Mutational analysis of a minibinder against a SnoaL-like protein

The target is a SnoaL-like domain-containing protein from Actinomycetes.

Target sequence: MTSQDDVALVLGAYEAWERGDIDAAVAPMHPDIVWIEPEEFPMRGERRGPAAVHEYLDASRKGWREMRSQRRASVVGDTVEIAHHLEGVLLDGTPNTVDVVDVFTVRDGQVVRMEAYCR

Starting binder sequence: MSIQELAKENEEIFELFLILYQASLSSPEIRKRFKAIIDPEYSPEEALEKMKELLEYVREEKK

Co-folded model of the target and the binder:
Amino acid sequence: MTSQDDVALVLGAYEAWERGDIDAAVAPMHPDIVWIEPEEFPMRGERRGPAAVHEYLDASRKGWREMRSQRRASVVGDTVEIAHHLEGVLLDGTPNTVDVVDVFTVRDGQVVRMEAYCR
Amino acid sequence: MSIQELAKENEEIFELFLILYQASLSSPEIRKRFKAIIDPEYSPEEALEKMKELLEYVREEKK
Repeated sequence: MTSQDDVALVLGAYEAWERGDIDAAVAPMHPDIVWIEPEEFPMRGERRGPAAVHEYLDASRKGWREMRSQRRASVVGDTVEIAHHLEGVLLDGTPNTVDVVDVFTVRDGQVVRMEAYCR
Repeated sequence: MSIQELAKENEEIFELFLILYQASLSSPEIRKRFKAIIDPEYSPEEALEKMKELLEYVREEKK
């Protein structure tokens, strides 16, 4: 697998999450994936395995009534770094924007780790 | 019973929680206030009331 293949795999997961297809979003995840949200976030901490990640991603998607996700990918060493910009309206129509950085580690075509950072 | 446990049984509370979660990602002030509200020291009734107040603040902030 090339770095380009890793980027495409990660970006495909974001496209799936954006459309609400959480099964497709977690499909590239290793069974032992470690998923880390920052301590300053209300749903902070470490999640292990695709089922726990699925629960989080489903919840995080459901808060948006309408949303567009913009991704800028870069390769940093053996990671894929995503600058993730979200904008739209929440369930009650409140406008909202989010900017975070998500750092993915990919091994043998599977996502083994993600760590999110507040921006 | 915590507000998080109550939310699992009540769709309206769950939706309020999700709205505040996403809004908290956009603002350190909202994040700090929401995290303080969901601390287990509050009764579920107190937490819910404060979440509704925070939502009003969020709506005004984002007008």

All structures and effects on binding are computed predictions, and none has been tested by experiment.

1. The binder mutations Q22->R and R59->I are expected to reduce affinity sharply relative to the starting design, which remains the current lead. Originally, Q22 in helix 2 hydrogen-bonds to the target's W64 and S60 backbone, while R59 in helix 4 forms a salt bridge with target D92. The variant cannot be placed reliably, but isoleucine cannot form that bridge, and arginine may be too long for the glutamine's site.

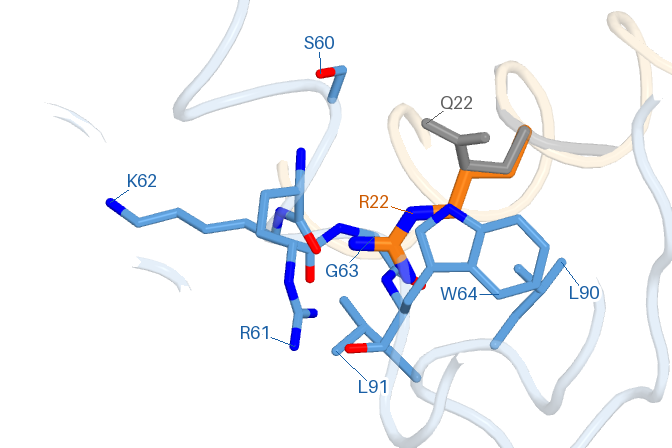
Q22->R near target S60, W64 and L90, overlaid on the earlier pose, with the old side chain gray, the new one orange and target residues blue. These views use one predicted model apiece and draw its polar contacts as dashes; a bond that most other predictions lack is treated as absent in the text.

2. Q22->F with R59->N gives a large predicted loss. Phenylalanine lies against target S60, G63, W64 and L90 but forms neither side-chain hydrogen bond, and asparagine trades the salt bridge for a hydrogen bond to target T94. Added packing apparently does not make up for the lost polar interactions.

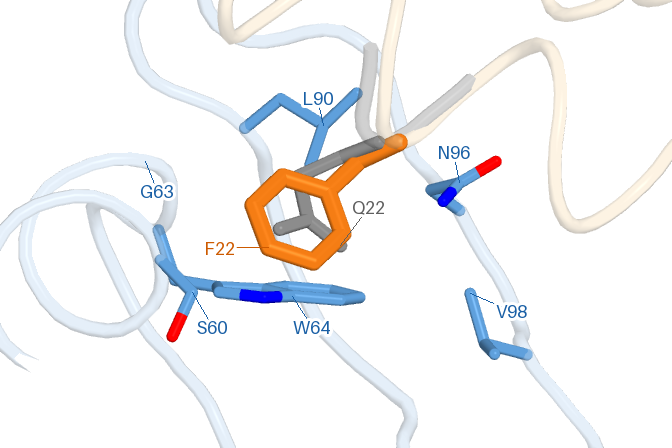
Q22->F among target S60, G63, W64 and L90.

3. Together, F17->L, I19->R and R31->Q are expected to weaken binding greatly. In the current lead, F17 and I19 of helix 2 touch target M43 and L90 to D92, respectively, and R31 of helix 3 rests on target E40 and F41. No dependable pose emerges, although a charge beside two leucines is a plausible liability.

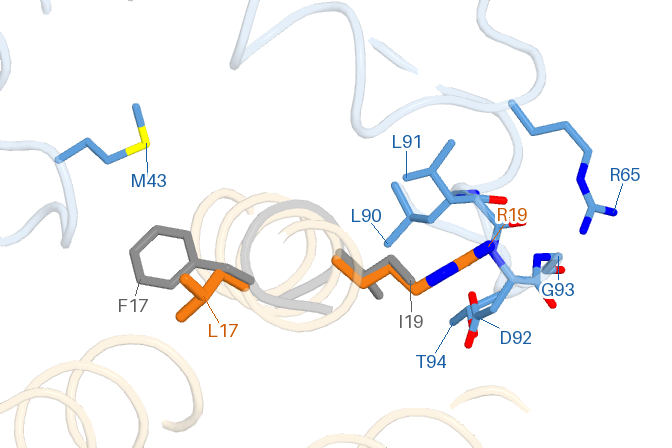
I19->R and F17->L, overlaid on the earlier pose, with target M43, L90, L91 and D92.

4. A large predicted loss follows Y21->F and Q22->Y in helix 2. F21 still touches target P42, M43 and Y56 but lacks the hydroxyl that bonded to Y56. Y22 keeps a hydrogen bond to the target's S60 backbone and loses the one to W64, which suggests that a phenol only partly substitutes for the amide.

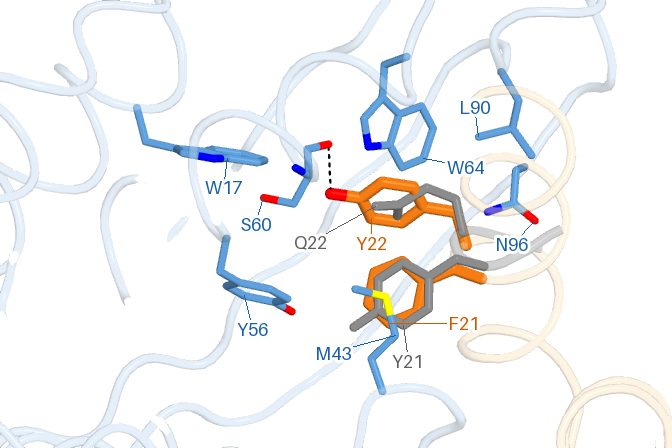
Q22->Y and Y21->F with target M43, Y56, S60 and W64.

5. The combination A23->L, S26->Q and F34->W is expected to reduce affinity. In helix 2, L23 reaches target L90 and N96 more fully than alanine, but Q26 loses the serine's hydrogen bond to N96, as does binder K62. W34 in helix 3 simply keeps the contact with target P42. Disturbed bonding around N96 may outweigh the extra packing.

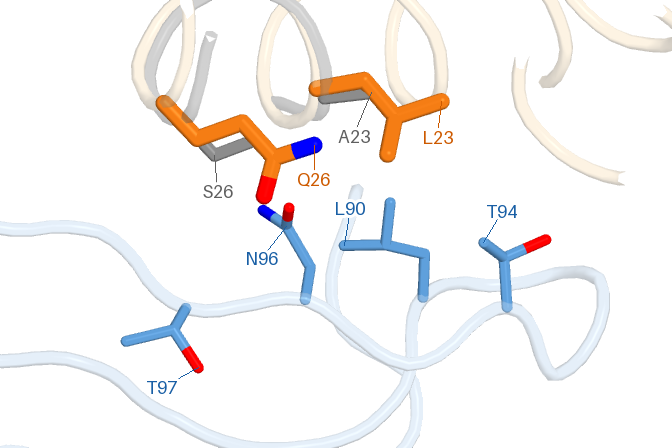
A23->L and S26->Q beside target L90 and N96.

6. R31->E with K62->P brings a large predicted loss. The modeled placement is uncertain, but glutamate would put a negative charge near target E40. Proline could distort the end of helix 4 and would remove the lysine that lies along target T94 and P95 and bonds to N96.

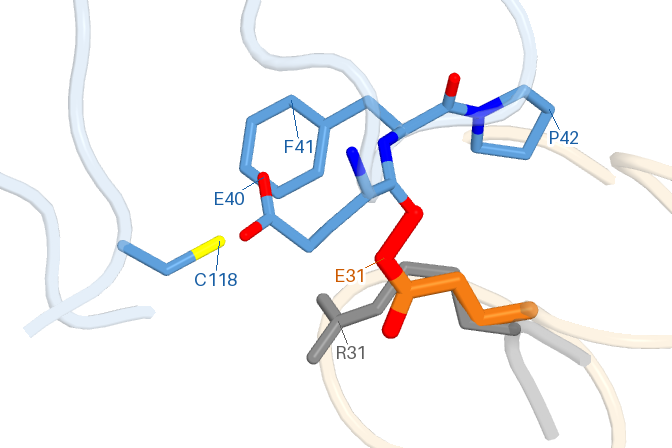
R31->E near target E40, F41 and P42.

7. L18->Y, Y21->W and K63->S are expected to enhance affinity, and this variant becomes the current lead. In helix 2, Y18 retains the leucine's contacts with target A59 and K62. W21 gives up P42 and the hydrogen bond to Y56, but spans target M43, Y56, A59 and S60. The terminal residue 63 makes no lasting contact in either form. The broader indole is a plausible source of the gain, though it is not tested alone, and the tyrosine's hydrogen bond appears dispensable.

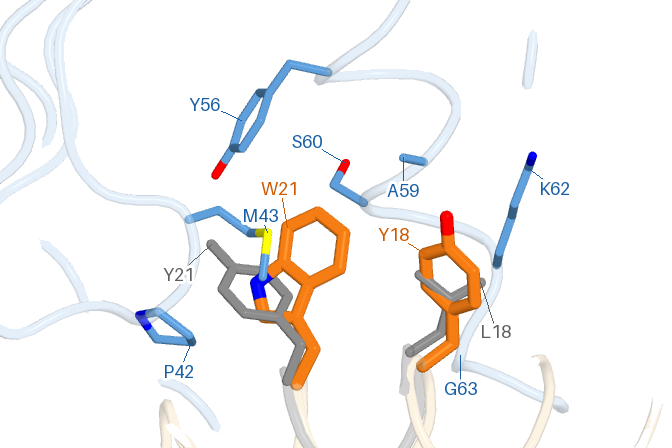
Y21->W and L18->Y with target M43, Y56, A59, S60 and K62.

8. K35->L and Y57->F leave predicted affinity essentially unchanged, and neither is retained. In helix 3, L35 still touches target E40 and P42 but loses F41 and a hydrogen bond to the E39 backbone. It also removes a positive charge near target R44, so the effects may cancel. Position 57 in helix 4 stays off the interface.

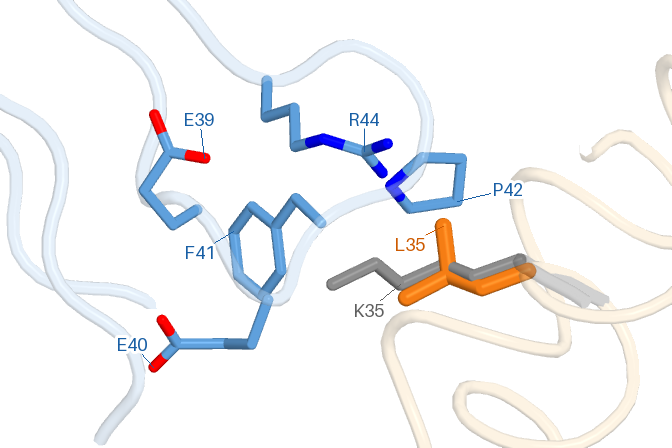
K35->L beside target E39, E40, P42 and R44.

9. For E15->S and S24->H, both in helix 2, the result is a predicted loss. Serine only grazes target L91, against which glutamate packed. Histidine reaches target F41 and P42, but binder K35 loses its packing there on E40 and F41, and binder S26 no longer bonds to target N96. The larger ring may unsettle neighboring interactions.

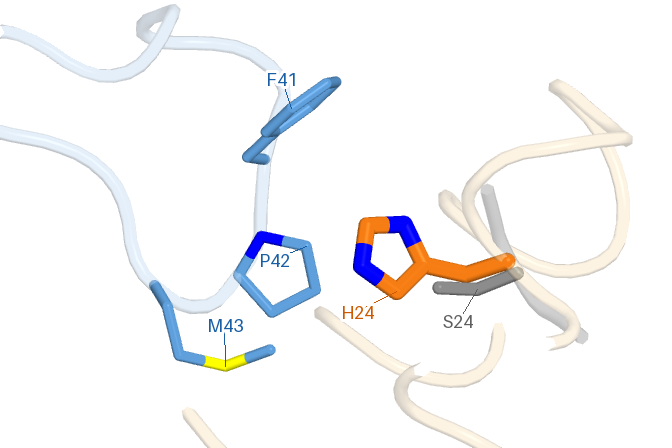
S24->H next to target F41, P42 and M43.

10. I19->R paired with K35->R is expected to reduce affinity severely. No reliable complex is obtained. R35 preserves the charge near target R44, whereas R19 replaces a hydrophobic side chain beside target L90 and L91, making it the likelier cause.

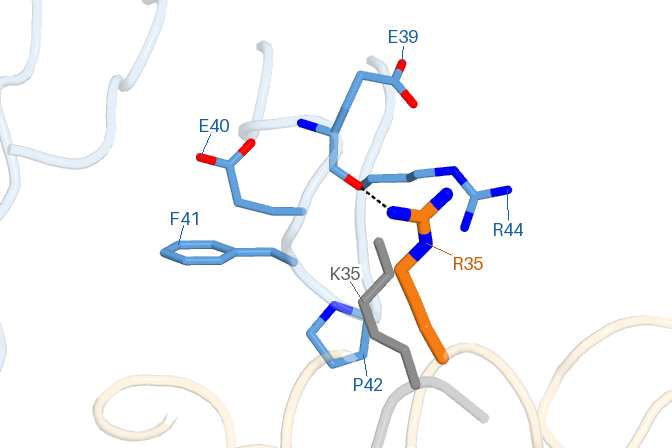
K35->R near target E39, E40 and R44.

11. S24->W, R31->Y and K62->L produce a large predicted loss. With the pose unresolved, any explanation is tentative. Tryptophan may crowd target P42, tyrosine removes a positive charge near target E40, and leucine cannot hydrogen-bond to target N96 as the lysine does.

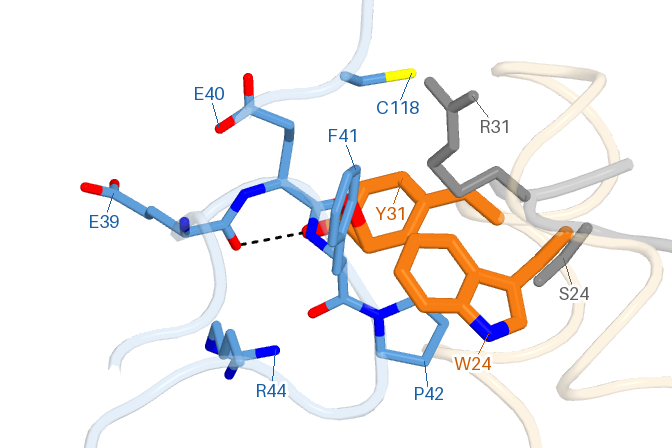
R31->Y and S24->W with target E40, F41 and P42.

12. The helix 2 mutations E15->A, Q22->A and A23->S are expected to lower affinity greatly. A15 hardly reaches target L91, and S23 remains as peripheral as alanine. A22 keeps only its backbone hydrogen bond to target N96, losing the interactions with S60, W64 and L90. Shrinking this residue therefore seems no more suitable than enlarging it.

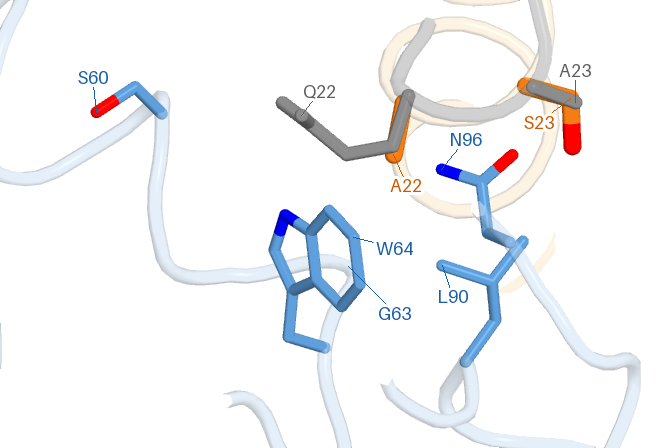
Q22->A and A23->S with target S60, W64, L90 and N96.

13. F14->L with M51->L yields a predicted gain and is carried forward as the current lead. L14 in helix 2 gives up the phenylalanine's contact with target K62, and position 51 in helix 4 has no persistent target contact before or after. Binder L55 now touches target D92, perhaps through a small adjustment of helix packing, but the contacts do not clearly explain the gain.

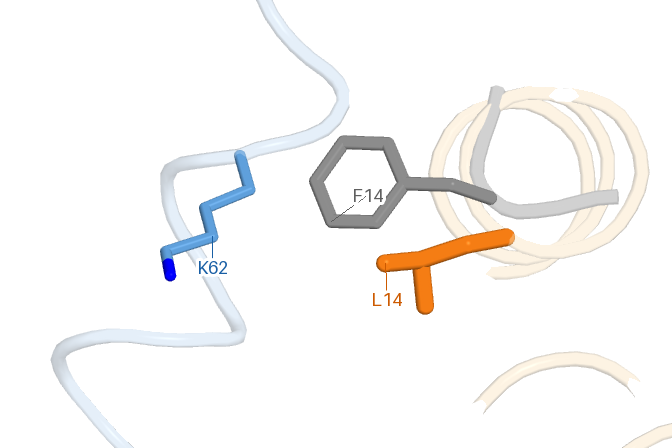
F14->L near target K62.

14. W21->F and E60->K are expected to reduce affinity. Phenylalanine touches the same target residues as tryptophan, M43, Y56, A59 and S60, but presumably covers them less fully. Position 60 in helix 4 stays clear of the target, although the neighboring contact between binder L55 and target D92 disappears, so either mutation could contribute.

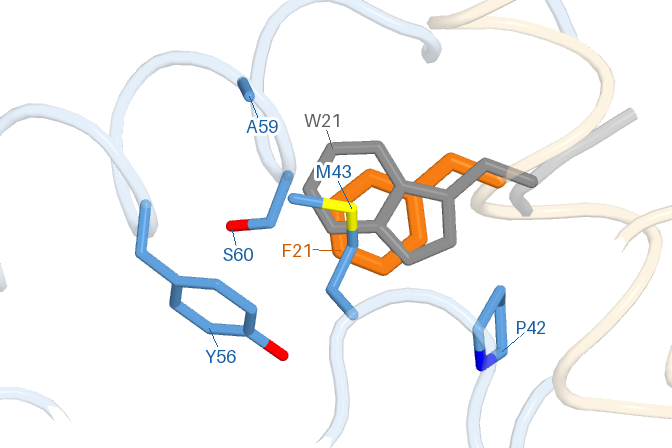
W21->F among target M43, Y56, A59 and S60.

15. A predicted loss accompanies E9->K in helix 1 and Y57->L in helix 4. Neither position engages the target before or after, so the contacts offer no explanation. An effect on the binder's own fold or charge is possible.

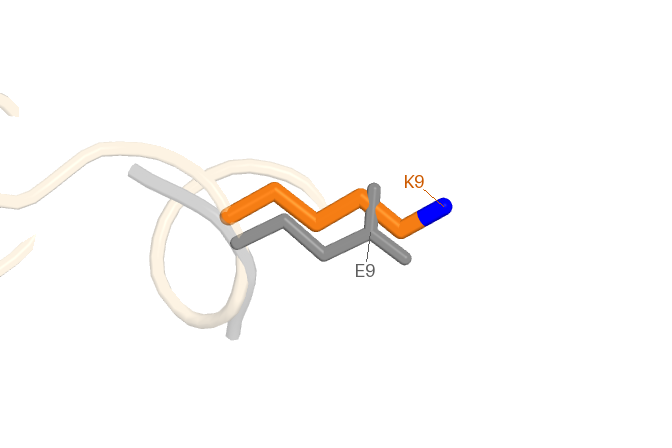
E9->K, with no target residue close enough to be drawn.

16. I19->H and Q22->S are expected to reduce affinity substantially. Histidine keeps the contacts with target L90, L91 and D92, though with a more polar surface. Serine touches target G63 and W64 but seems too short to make the glutamine's side-chain hydrogen bonds.

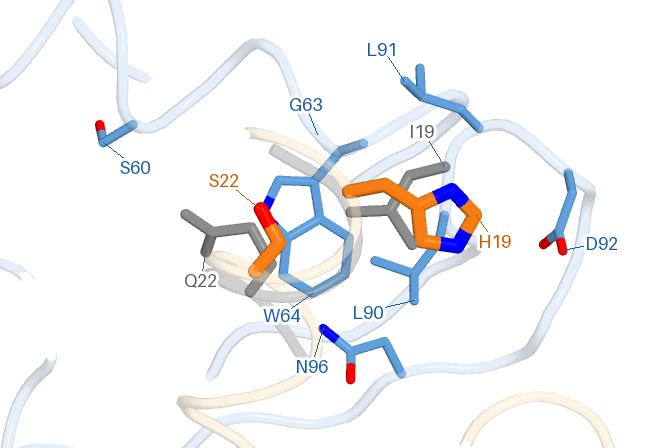
Q22->S and I19->H with target G63, W64, L90, L91 and D92.

17. I19->R, Q22->W and K62->L give a large predicted loss. The variant has no trustworthy pose. It places a charge beside the target's leucines, substitutes a bulky ring for the amide that bonds to target S60 and W64, and removes the lysine's bond to target N96, any of which could be responsible.

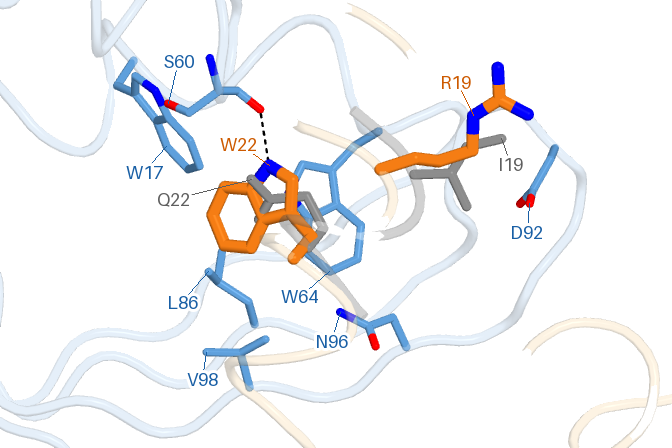
Q22->W and I19->R with target S60, W64, D92 and N96.

The best design is that of trial 13, carrying F14->L, L18->Y, Y21->W, M51->L and K63->S. Its interface is modeled with confidence, and its predicted affinity is far above that of the starting design.

Final binder sequence: MSIQELAKENEEILELFYILWQASLSSPEIRKRFKAIIDPEYSPEEALEKLKELLEYVREEKS

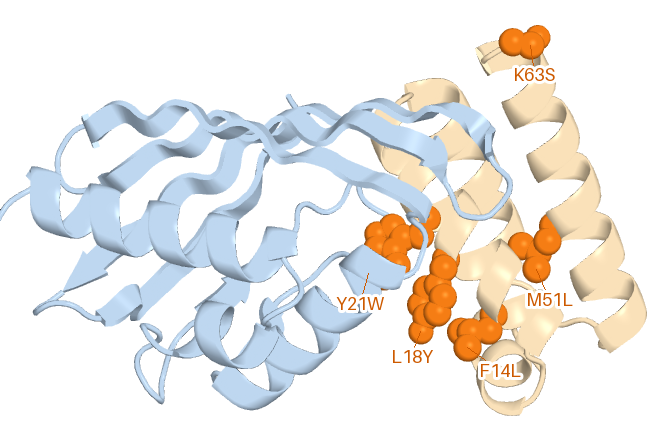
The final complex, with the target pale blue, the binder pale orange and side chains that differ from the start as orange spheres.

The predictions favor a binder whose helix 2 combines hydrophobic packing with well-placed polar groups. Position 21 suits a broad aromatic, preferably tryptophan, over target M43, Y56, A59 and S60, with Y18 alongside. Position 22 suits glutamine, which bonds to both target S60 and W64, and position 19 suits an aliphatic residue against target L90 and L91. Every variant altering 19 or 22 shows a large predicted loss, although each also carries other mutations.

Around this center, the models favor keeping binder S26 and K62 as hydrogen-bond partners for target N96, R59 opposite target D92, and R31 near target E40. Binder F17, L25 and F34 supply nonpolar contacts with the target's F41 to M43 loop, while position 35 appears to accept lysine or leucine. The predictions argue against charged or polar residues at 19, any tested replacement at 22, bulky rings at 24, and exchanging hydrogen bonds around target N96 for extra packing.